The target is the transcriptional regulator MraZ from Cereibacter sphaeroides.

Target sequence: MAEAFRGEYNQKVDAKARVSIPAPFRRVIEAGDPKFSGGRSSFVLVYGGDRSYVECYTISEMERIEERIRSLPMGTPKRRYLERNMITLALNMELDEDGRIVLPPKGREKLGISPDELKGGTEATFAGTLNKFQIWKADIYAAELAAEEEVLLPPGADMLSLLEETGL

Starting nanobody binder, numbered sequentially along the chain: QVQLVETGGGLVQPGGSLKLSCAASGSTGRIALSGWYRQAPGKQRELVATMLSGGRTLSEDSVKGRFTISRDNAKNTVYLQMNSLKPEDTAVYYCNAVFFNSGGPRYWGQGTQVTVSS

Modelled complex:
Amino acid sequence: MAEAFRGEYNQKVDAKARVSIPAPFRRVIEAGDPKFSGGRSSFVLVYGGDRSYVECYTISEMERIEERIRSLPMGTPKRRYLERNMITLALNMELDEDGRIVLPPKGREKLGISPDELKGGTEATFAGTLNKFQIWKADIYAAELAAEEEVLLPPGADMLSLLEETGL
Amino acid sequence: QVQLVETGGGLVQPGGSLKLSCAASGSTGRIALSGWYRQAPGKQRELVATMLSGGRTLSEDSVKGRFTISRDNAKNTVYLQMNSLKPEDTAVYYCNAVFFNSGGPRYWGQGTQVTVSS
């Protein structure tokens, strides 16, 4: 019950690519780390797939995903794609004593954080989606939300109108 | 310097098809977001279709099933396949995009005319 990633948090990324994991997300990471006994917790950062963000999973959730991948027929295109994009293009991450990570170079490339933006400092958005969370460059996340809203809602429309069957 | 150039517009009969292209050039990063808009004479510019940063696409109800947005990342180019064209689709079509290396501002092309007429 308390093991779901919920909410959206903006966190500063410093010039050395350090970023704090939001406290609510740290608790979920710890709960999903079978070897956590106090101290530093771990999670998996996935930079595969054709997307502009990284997806992050608890150790336990990644183990469940791996089990499901292993159940696919060996050598099939679907299994090879998942192995490549979920397993090969992934990193084990460890939080430091202050609850921070260093965004790895492959993660920064995926998010589109340039060296100049890093030097001047930037922001990352952490977005919880139940059994995983995403990390985005904050301005790209904001632009995506704005683009999605523009398609779904006429200017000035109430968002709850989307619950109606005849909604636009 | 980023430039977006639309091509593929023209005159087509009702029921016909066109494929618009929007090529990004200059010192650009990857396209993070892209979209197609249209403006008919005397009307406000309206959204037609958008492709979100993860490749997910959304379209206006009036073009769903007829128009498809797609992307070729190797060419840094966005497409709009328009099928079953109707006279009310007549407009200037504009593409736009957000690039990773330029932050959040959208860049716009100059537009390409699409005319659907007998």

All structures and outcomes here are computational predictions, and none has been confirmed by experiment.

What happens when the binder changes L to I at position 58 in CDR2 and R to H at position 106 in CDR3?

Result: The pair is predicted to be damaging, so the starting design remains the baseline. Binder L58 rests against target E148 and V151, while R106 only grazes target A143 and A147. The candidate cannot be placed reliably on the target, leaving its new contacts unknown.

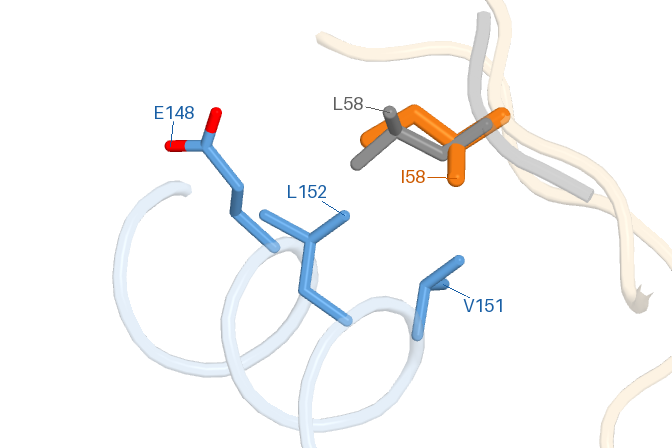
L to I at position 58, with the old side chain gray, the new one orange, and target E148, V151 and L152 blue. Only one of the repeated predictions is pictured each time, with dashes for its possible hydrogen bonds; the text counts only contacts that most of the models share.

How does CDR2 respond to L to V at position 52 and R to L at position 56?

Result: These changes are predicted to be damaging and are dropped. In the baseline, L52 lies against target E144, A147 and E148, and R56 forms a salt bridge with that same E148. No dependable complex emerges, but valine's shorter reach and the missing positive charge could both matter on this acidic helix.

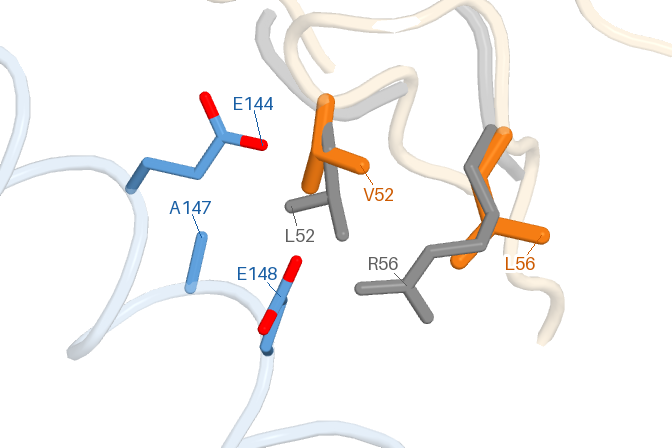
L to V at position 52 and R to L at position 56, with target E144, A147 and E148.

What about L to R at position 52 in CDR2, with F to Y at position 100 in CDR3?

Result: The candidate is predicted to be damaging, and the baseline stands. Binder F100 nestles among target S52, L111, G112 and I140, where an added hydroxyl may fit poorly. Arginine might complement the glutamates near binder position 52, but it gives up leucine's compact nonpolar shape. The candidate's placement is too uncertain to check either idea.

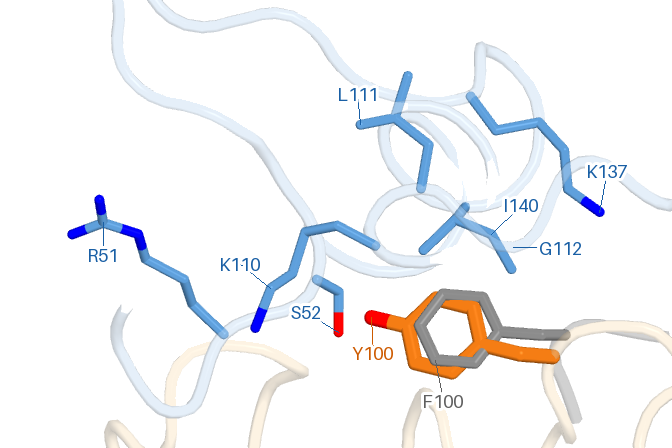
F to Y at position 100, overlaid on the baseline pose, with target R51, S52, K110, L111, G112, K137 and I140.

What follows from L to W at position 33 in CDR1 and T to Q at position 50 in CDR2?

Result: Together they are predicted to be severely damaging, and neither is kept. Binder L33 meets target A143 and E144, and binder T50 meets target V151. Both replacements are larger and may crowd the helical surface, though there is no trustworthy model of their contacts.

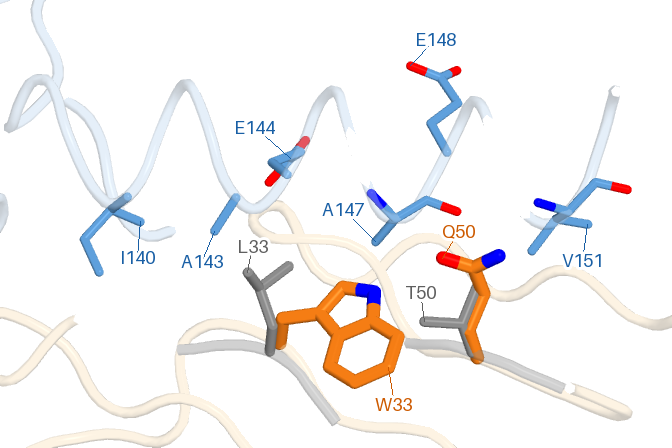
L to W at position 33 and T to Q at position 50, overlaid on the baseline pose, with target I140, A143, E144, A147, E148 and V151.

What does G to E at position 55 in CDR2 do?

Result: It is predicted to be tolerated, leaving the design about level, and is not adopted. The glycine hardly reaches target D50, whereas glutamate presses against it. The added contact may be offset by repulsion between the two negative charges.

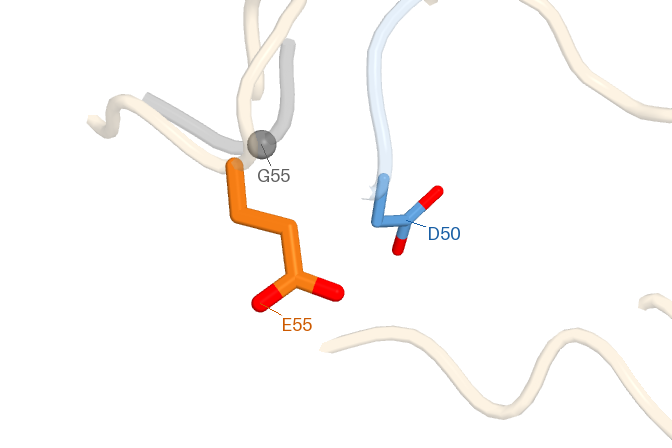
G to E at position 55, with target D50.

How does the binder fare with R to Y at position 30 in CDR1 and F to M at position 99 in CDR3?

Result: This combination is predicted to be damaging and is set aside. Binder R30 hydrogen-bonds to the backbone of target E109 and K110, while F99 just brushes target I140. Tyrosine may be unable to reproduce arginine's bonds, but the candidate has no reliable pose and neither change is tested alone.

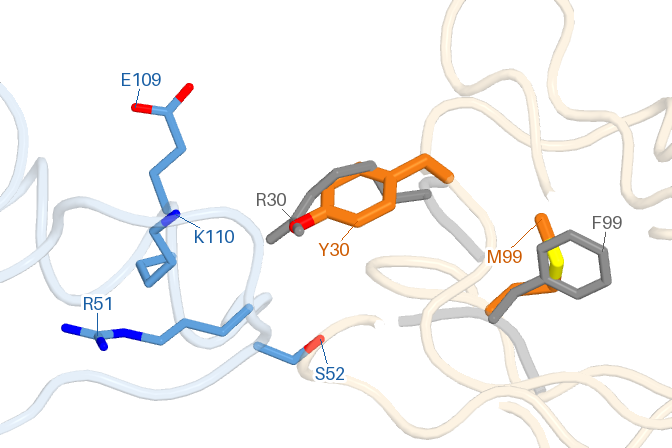
R to Y at position 30 and F to M at position 99, with target R51, S52, E109 and K110.

What is the effect of L to Y at position 33 in CDR1 and G to F at position 103 in CDR3?

Result: The effect is predicted to be severely damaging, so the baseline holds. Binder L33 sits against target A143 and E144, and G103 skims target D139 and I140. Where the new rings would lie is unresolved. Both candidates with an aromatic residue at position 33 fare badly, suggesting limited room, although each carries a second change.

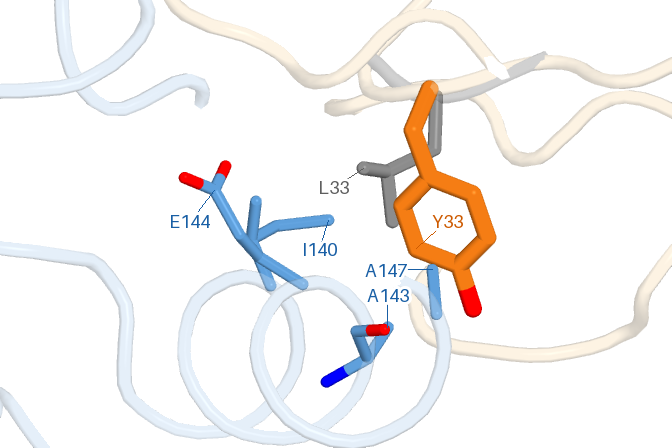
L to Y at position 33, overlaid on the baseline pose, with target I140, A143, E144 and A147.

What comes of S to D at position 53 in CDR2 and F to N at position 100 in CDR3?

Result: The pair is predicted to be advantageous and becomes the baseline. Binder D53 keeps serine's contacts with target S52, W136 and E144, adds packing against R51, and hydrogen-bonds to both the side chain and backbone of S52. Binder N100 gives up the ring's contacts with target S52, L111 and I140, but still touches G112 and keeps a backbone hydrogen bond to K137.

Meanwhile, binder R30 leaves target E109 and K110 for a salt bridge with D50 and contacts with R51 and S52, and binder A32 eases off target I140. The richer polar network may outweigh the lost nonpolar contact, though the credit cannot be divided.

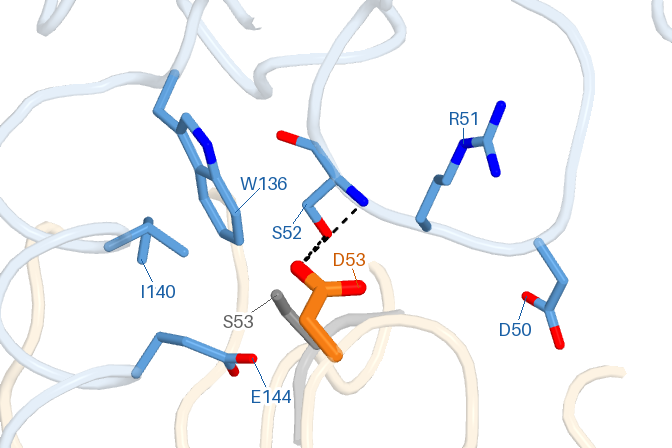
S to D at position 53, with target D50, R51, S52, W136, I140 and E144.

How does L to D at position 58 in CDR2 play out?

Result: This single change is predicted to be severely damaging and is discarded. Binder L58 covers target E148 and V151. The candidate's orientation is uncertain, but aspartate plausibly removes nonpolar cover from the valine while placing a negative charge beside the glutamate.

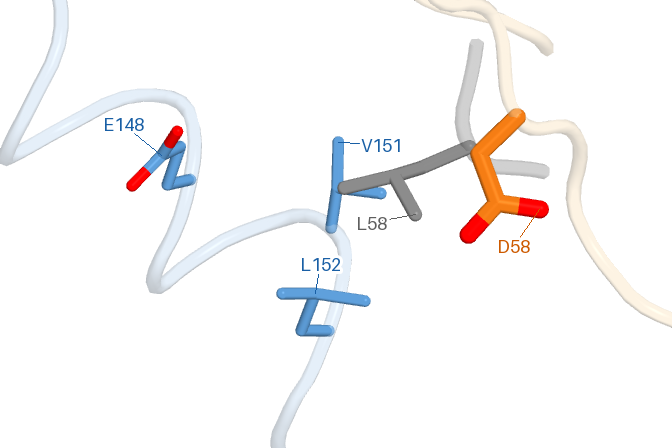
L to D at position 58, with target E148, V151 and L152.

What happens with A to S at position 32 in CDR1?

Result: Serine is predicted to be severely damaging, so alanine stays. Binder A32 makes only glancing contact with target S52 and I140, and the candidate yields no dependable complex. These contacts do not explain so large an effect.

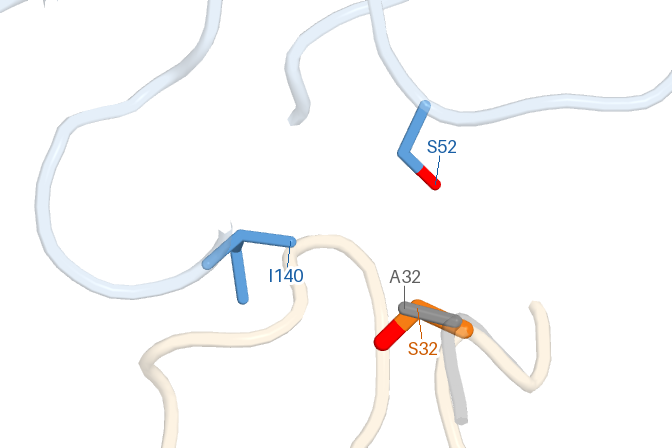
A to S at position 32, overlaid on the baseline pose, with target S52 and I140.

What about L to I at position 33 in CDR1, together with G to R at position 103 in CDR3?

Result: The candidate is predicted to be strongly advantageous, and both changes enter the baseline. Binder I33 meets target A143 and E144 as leucine does. Where glycine scarcely reaches target K137 and D139, R103 forms salt bridges with target E117 and D139.

Elsewhere, binder D53 gains contact with target Y53, binder R71 bonds to the backbone of target D50, and binder S102 adds a backbone hydrogen bond to target K137. The new charge pairing is an appealing explanation, but isoleucine's shape may also contribute.

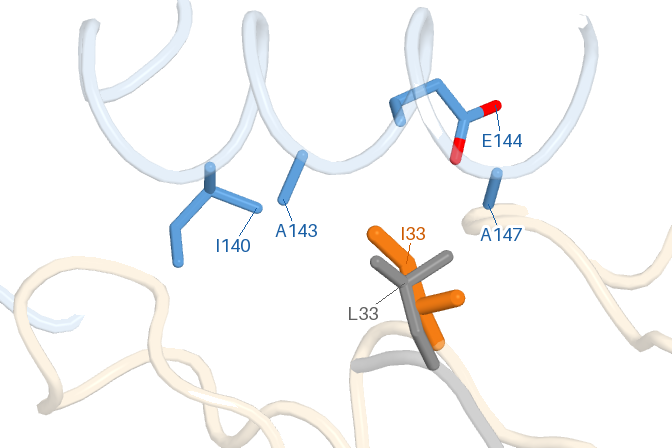
L to I at position 33, with target I140, A143, E144 and A147.

How does CDR3 take F to Y at position 99 and G to S at position 104?

Result: They are predicted to be severely damaging and are not carried forward. Either ring at position 99 only brushes target I140, and S104 loses glycine's faint contacts with target D139, I140 and A143. Binder R103 also loses its salt bridge to target D139, perhaps because the changes reshape the loop.

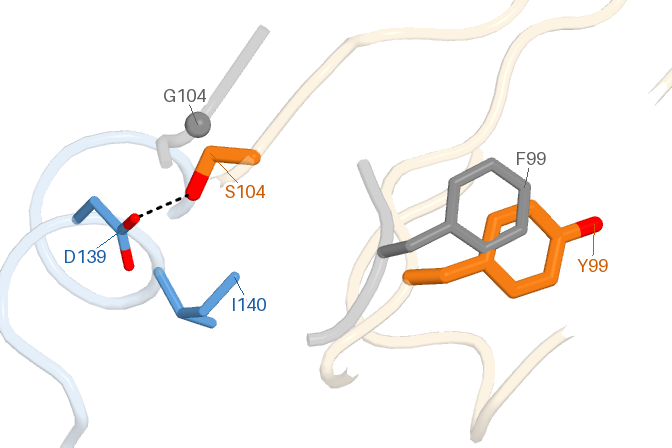
F to Y at position 99 and G to S at position 104, with target D139 and I140.

What do G to R at position 54 in CDR2 and N to I at position 100 in CDR3 do?

Result: The pair is predicted to be severely damaging, leaving the baseline unchanged. Binder G54 lightly touches target D50, R51 and Y53, where arginine may be too bulky. Binder N100 now hydrogen-bonds to the backbone of target K110, which isoleucine's side chain cannot do. Without a reliable pose, both explanations remain tentative.

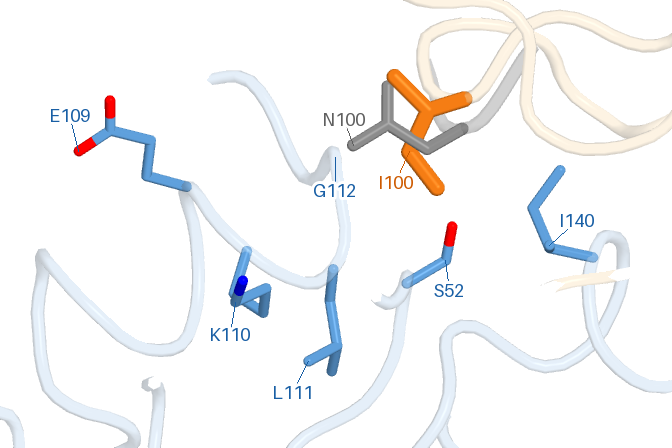
N to I at position 100, with target S52, E109, K110, L111, G112 and I140.

Where does N to D at position 101 in CDR3 leave the design?

Result: The change is predicted to be tolerated, with no clear difference, and the baseline keeps asparagine. Both residues merely skirt target G112 and K137, which may explain the indifference. A faint contact with target E117 disappears, as does the bond from binder R71 to the backbone of target D50.

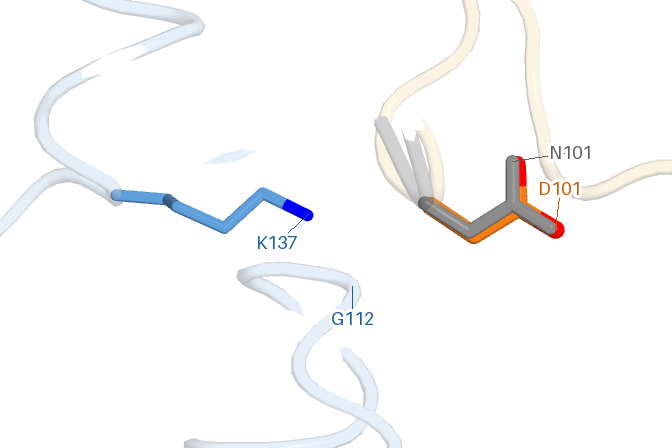
N to D at position 101, with target G112 and K137.

What is the effect of P to Q at position 105 in CDR3?

Result: Glutamine is predicted to be advantageous and joins the baseline. Neither residue holds a consistent contact with the target, and binder R30 loses its contacts with target R51 and S52. The contacts do not account for the gain, although removing proline's backbone constraint might let CDR3 settle differently.

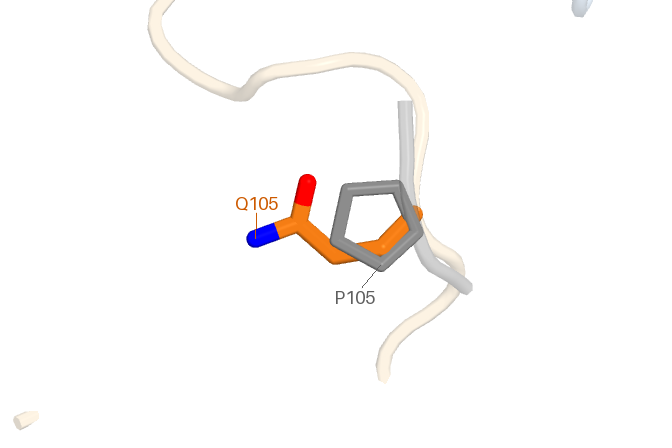
P to Q at position 105, with no target residue close enough to draw.

What if D to S at position 53 and N to F at position 100 restore the starting residues in CDR2 and CDR3?

Result: The reversal is predicted to be severely damaging and is rejected. Binder S53 hydrogen-bonds with target S52 and E144 but lacks aspartate's packing against target R51, S52, Y53 and W136. Binder F100 regains target S52 and I140 while losing asparagine's bonds to the backbone of E109 and K110. The salt bridge from binder R30 to target D50 also goes. This supports the polar pair without separating its members.

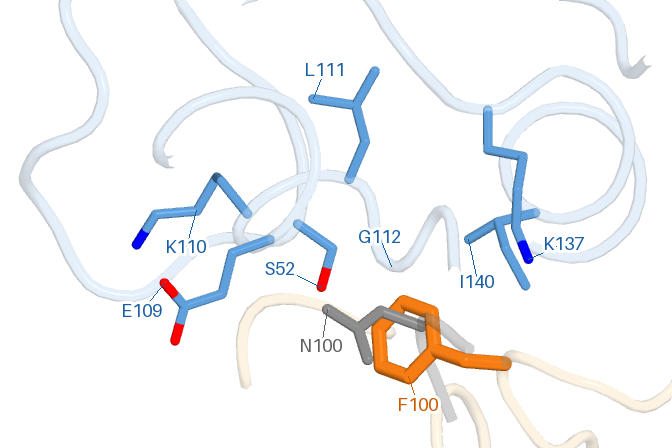
N to F at position 100, with target S52, E109, K110, L111, G112, K137 and I140.

How do the same sites respond to D to Y at position 53 and N to Y at position 100?

Result: The tyrosines are predicted to be severely damaging, so D53 and N100 stay. These short binder side chains bond to the target backbone, the first at S52 and the second at E109 and K110. Large rings probably cannot match that geometry, though the candidate cannot be positioned with confidence.

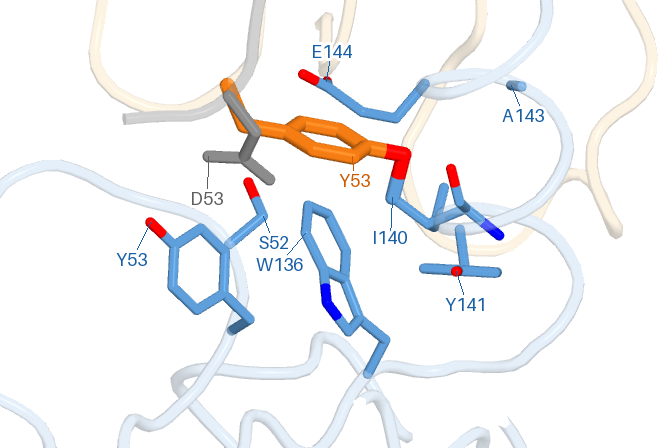
D to Y at position 53, with target S52, Y53, W136, I140, Y141, A143 and E144.

What follows from A to L at position 32 in CDR1 and R to K at position 56 in CDR2?

Result: This candidate is predicted to be severely damaging and is dropped. Binder L32 contacts target S52 and I140 more fully than alanine, but K56 fails to keep arginine's salt bridge with target E148. Binder D53 also loses target Y53, and binder N100 loses its bond to target K110. Leucine may push its neighbours away, lysine may lack the reach, or both.

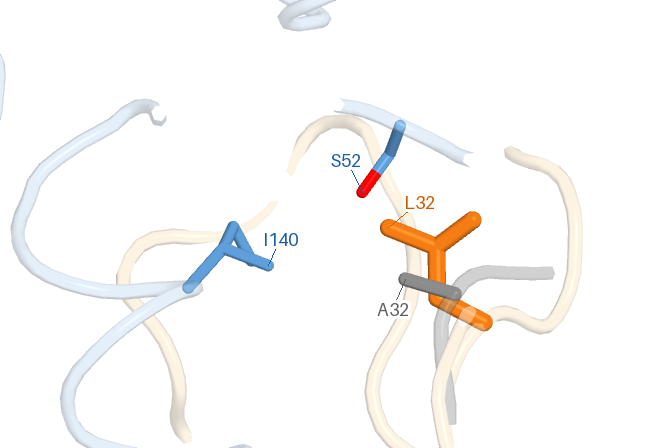
A to L at position 32, with target S52 and I140.

The best design overall carries L to I at position 33, S to D at position 53, F to N at position 100, G to R at position 103 and P to Q at position 105. Together these are predicted to be strongly advantageous over the start, and the interface is modelled with confidence.

Final sequence: QVQLVETGGGLVQPGGSLKLSCAASGSTGRIAISGWYRQAPGKQRELVATMLDGGRTLSEDSVKGRFTISRDNAKNTVYLQMNSLKPEDTAVYYCNAVFNNSRGQRYWGQGTQVTVSS

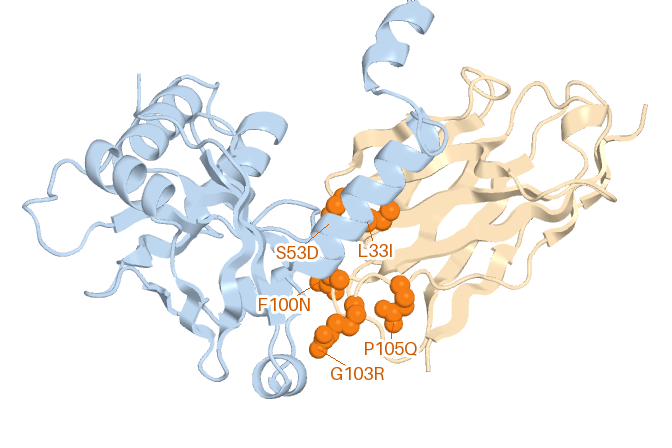
The whole final complex, with the target pale blue, the binder pale orange, and side chains that differ from the start as orange spheres.

What does this target want from a binder?

Along the target's acidic helical stretch from A143 to V151, the predictions favor medium-sized nonpolar side chains, supplied by binder I33, L47, L52 and L58. Charged and polar partners accompany them: binder R56 pairs with target E148, and binder Y37 and R106 engage target E150.

At the target's loops and nearby backbone, the predictions favor short hydrogen-bonding side chains, with binder D53 and N100 supported as a pair. Arginines meet the neighbouring acids, binder R30 and R71 at target D50 and binder R103 at target E117, though R103's benefit is seen only alongside I33. Glutamine is preferred to proline at binder position 105 without any steady contact.

The clearest things to avoid in the binder are aspartate at 58 and serine at 32. Paired changes also argue, less directly, against aromatic residues at 33, large rings in place of D53 and N100, and replacing L52 or R56, even with similar residues.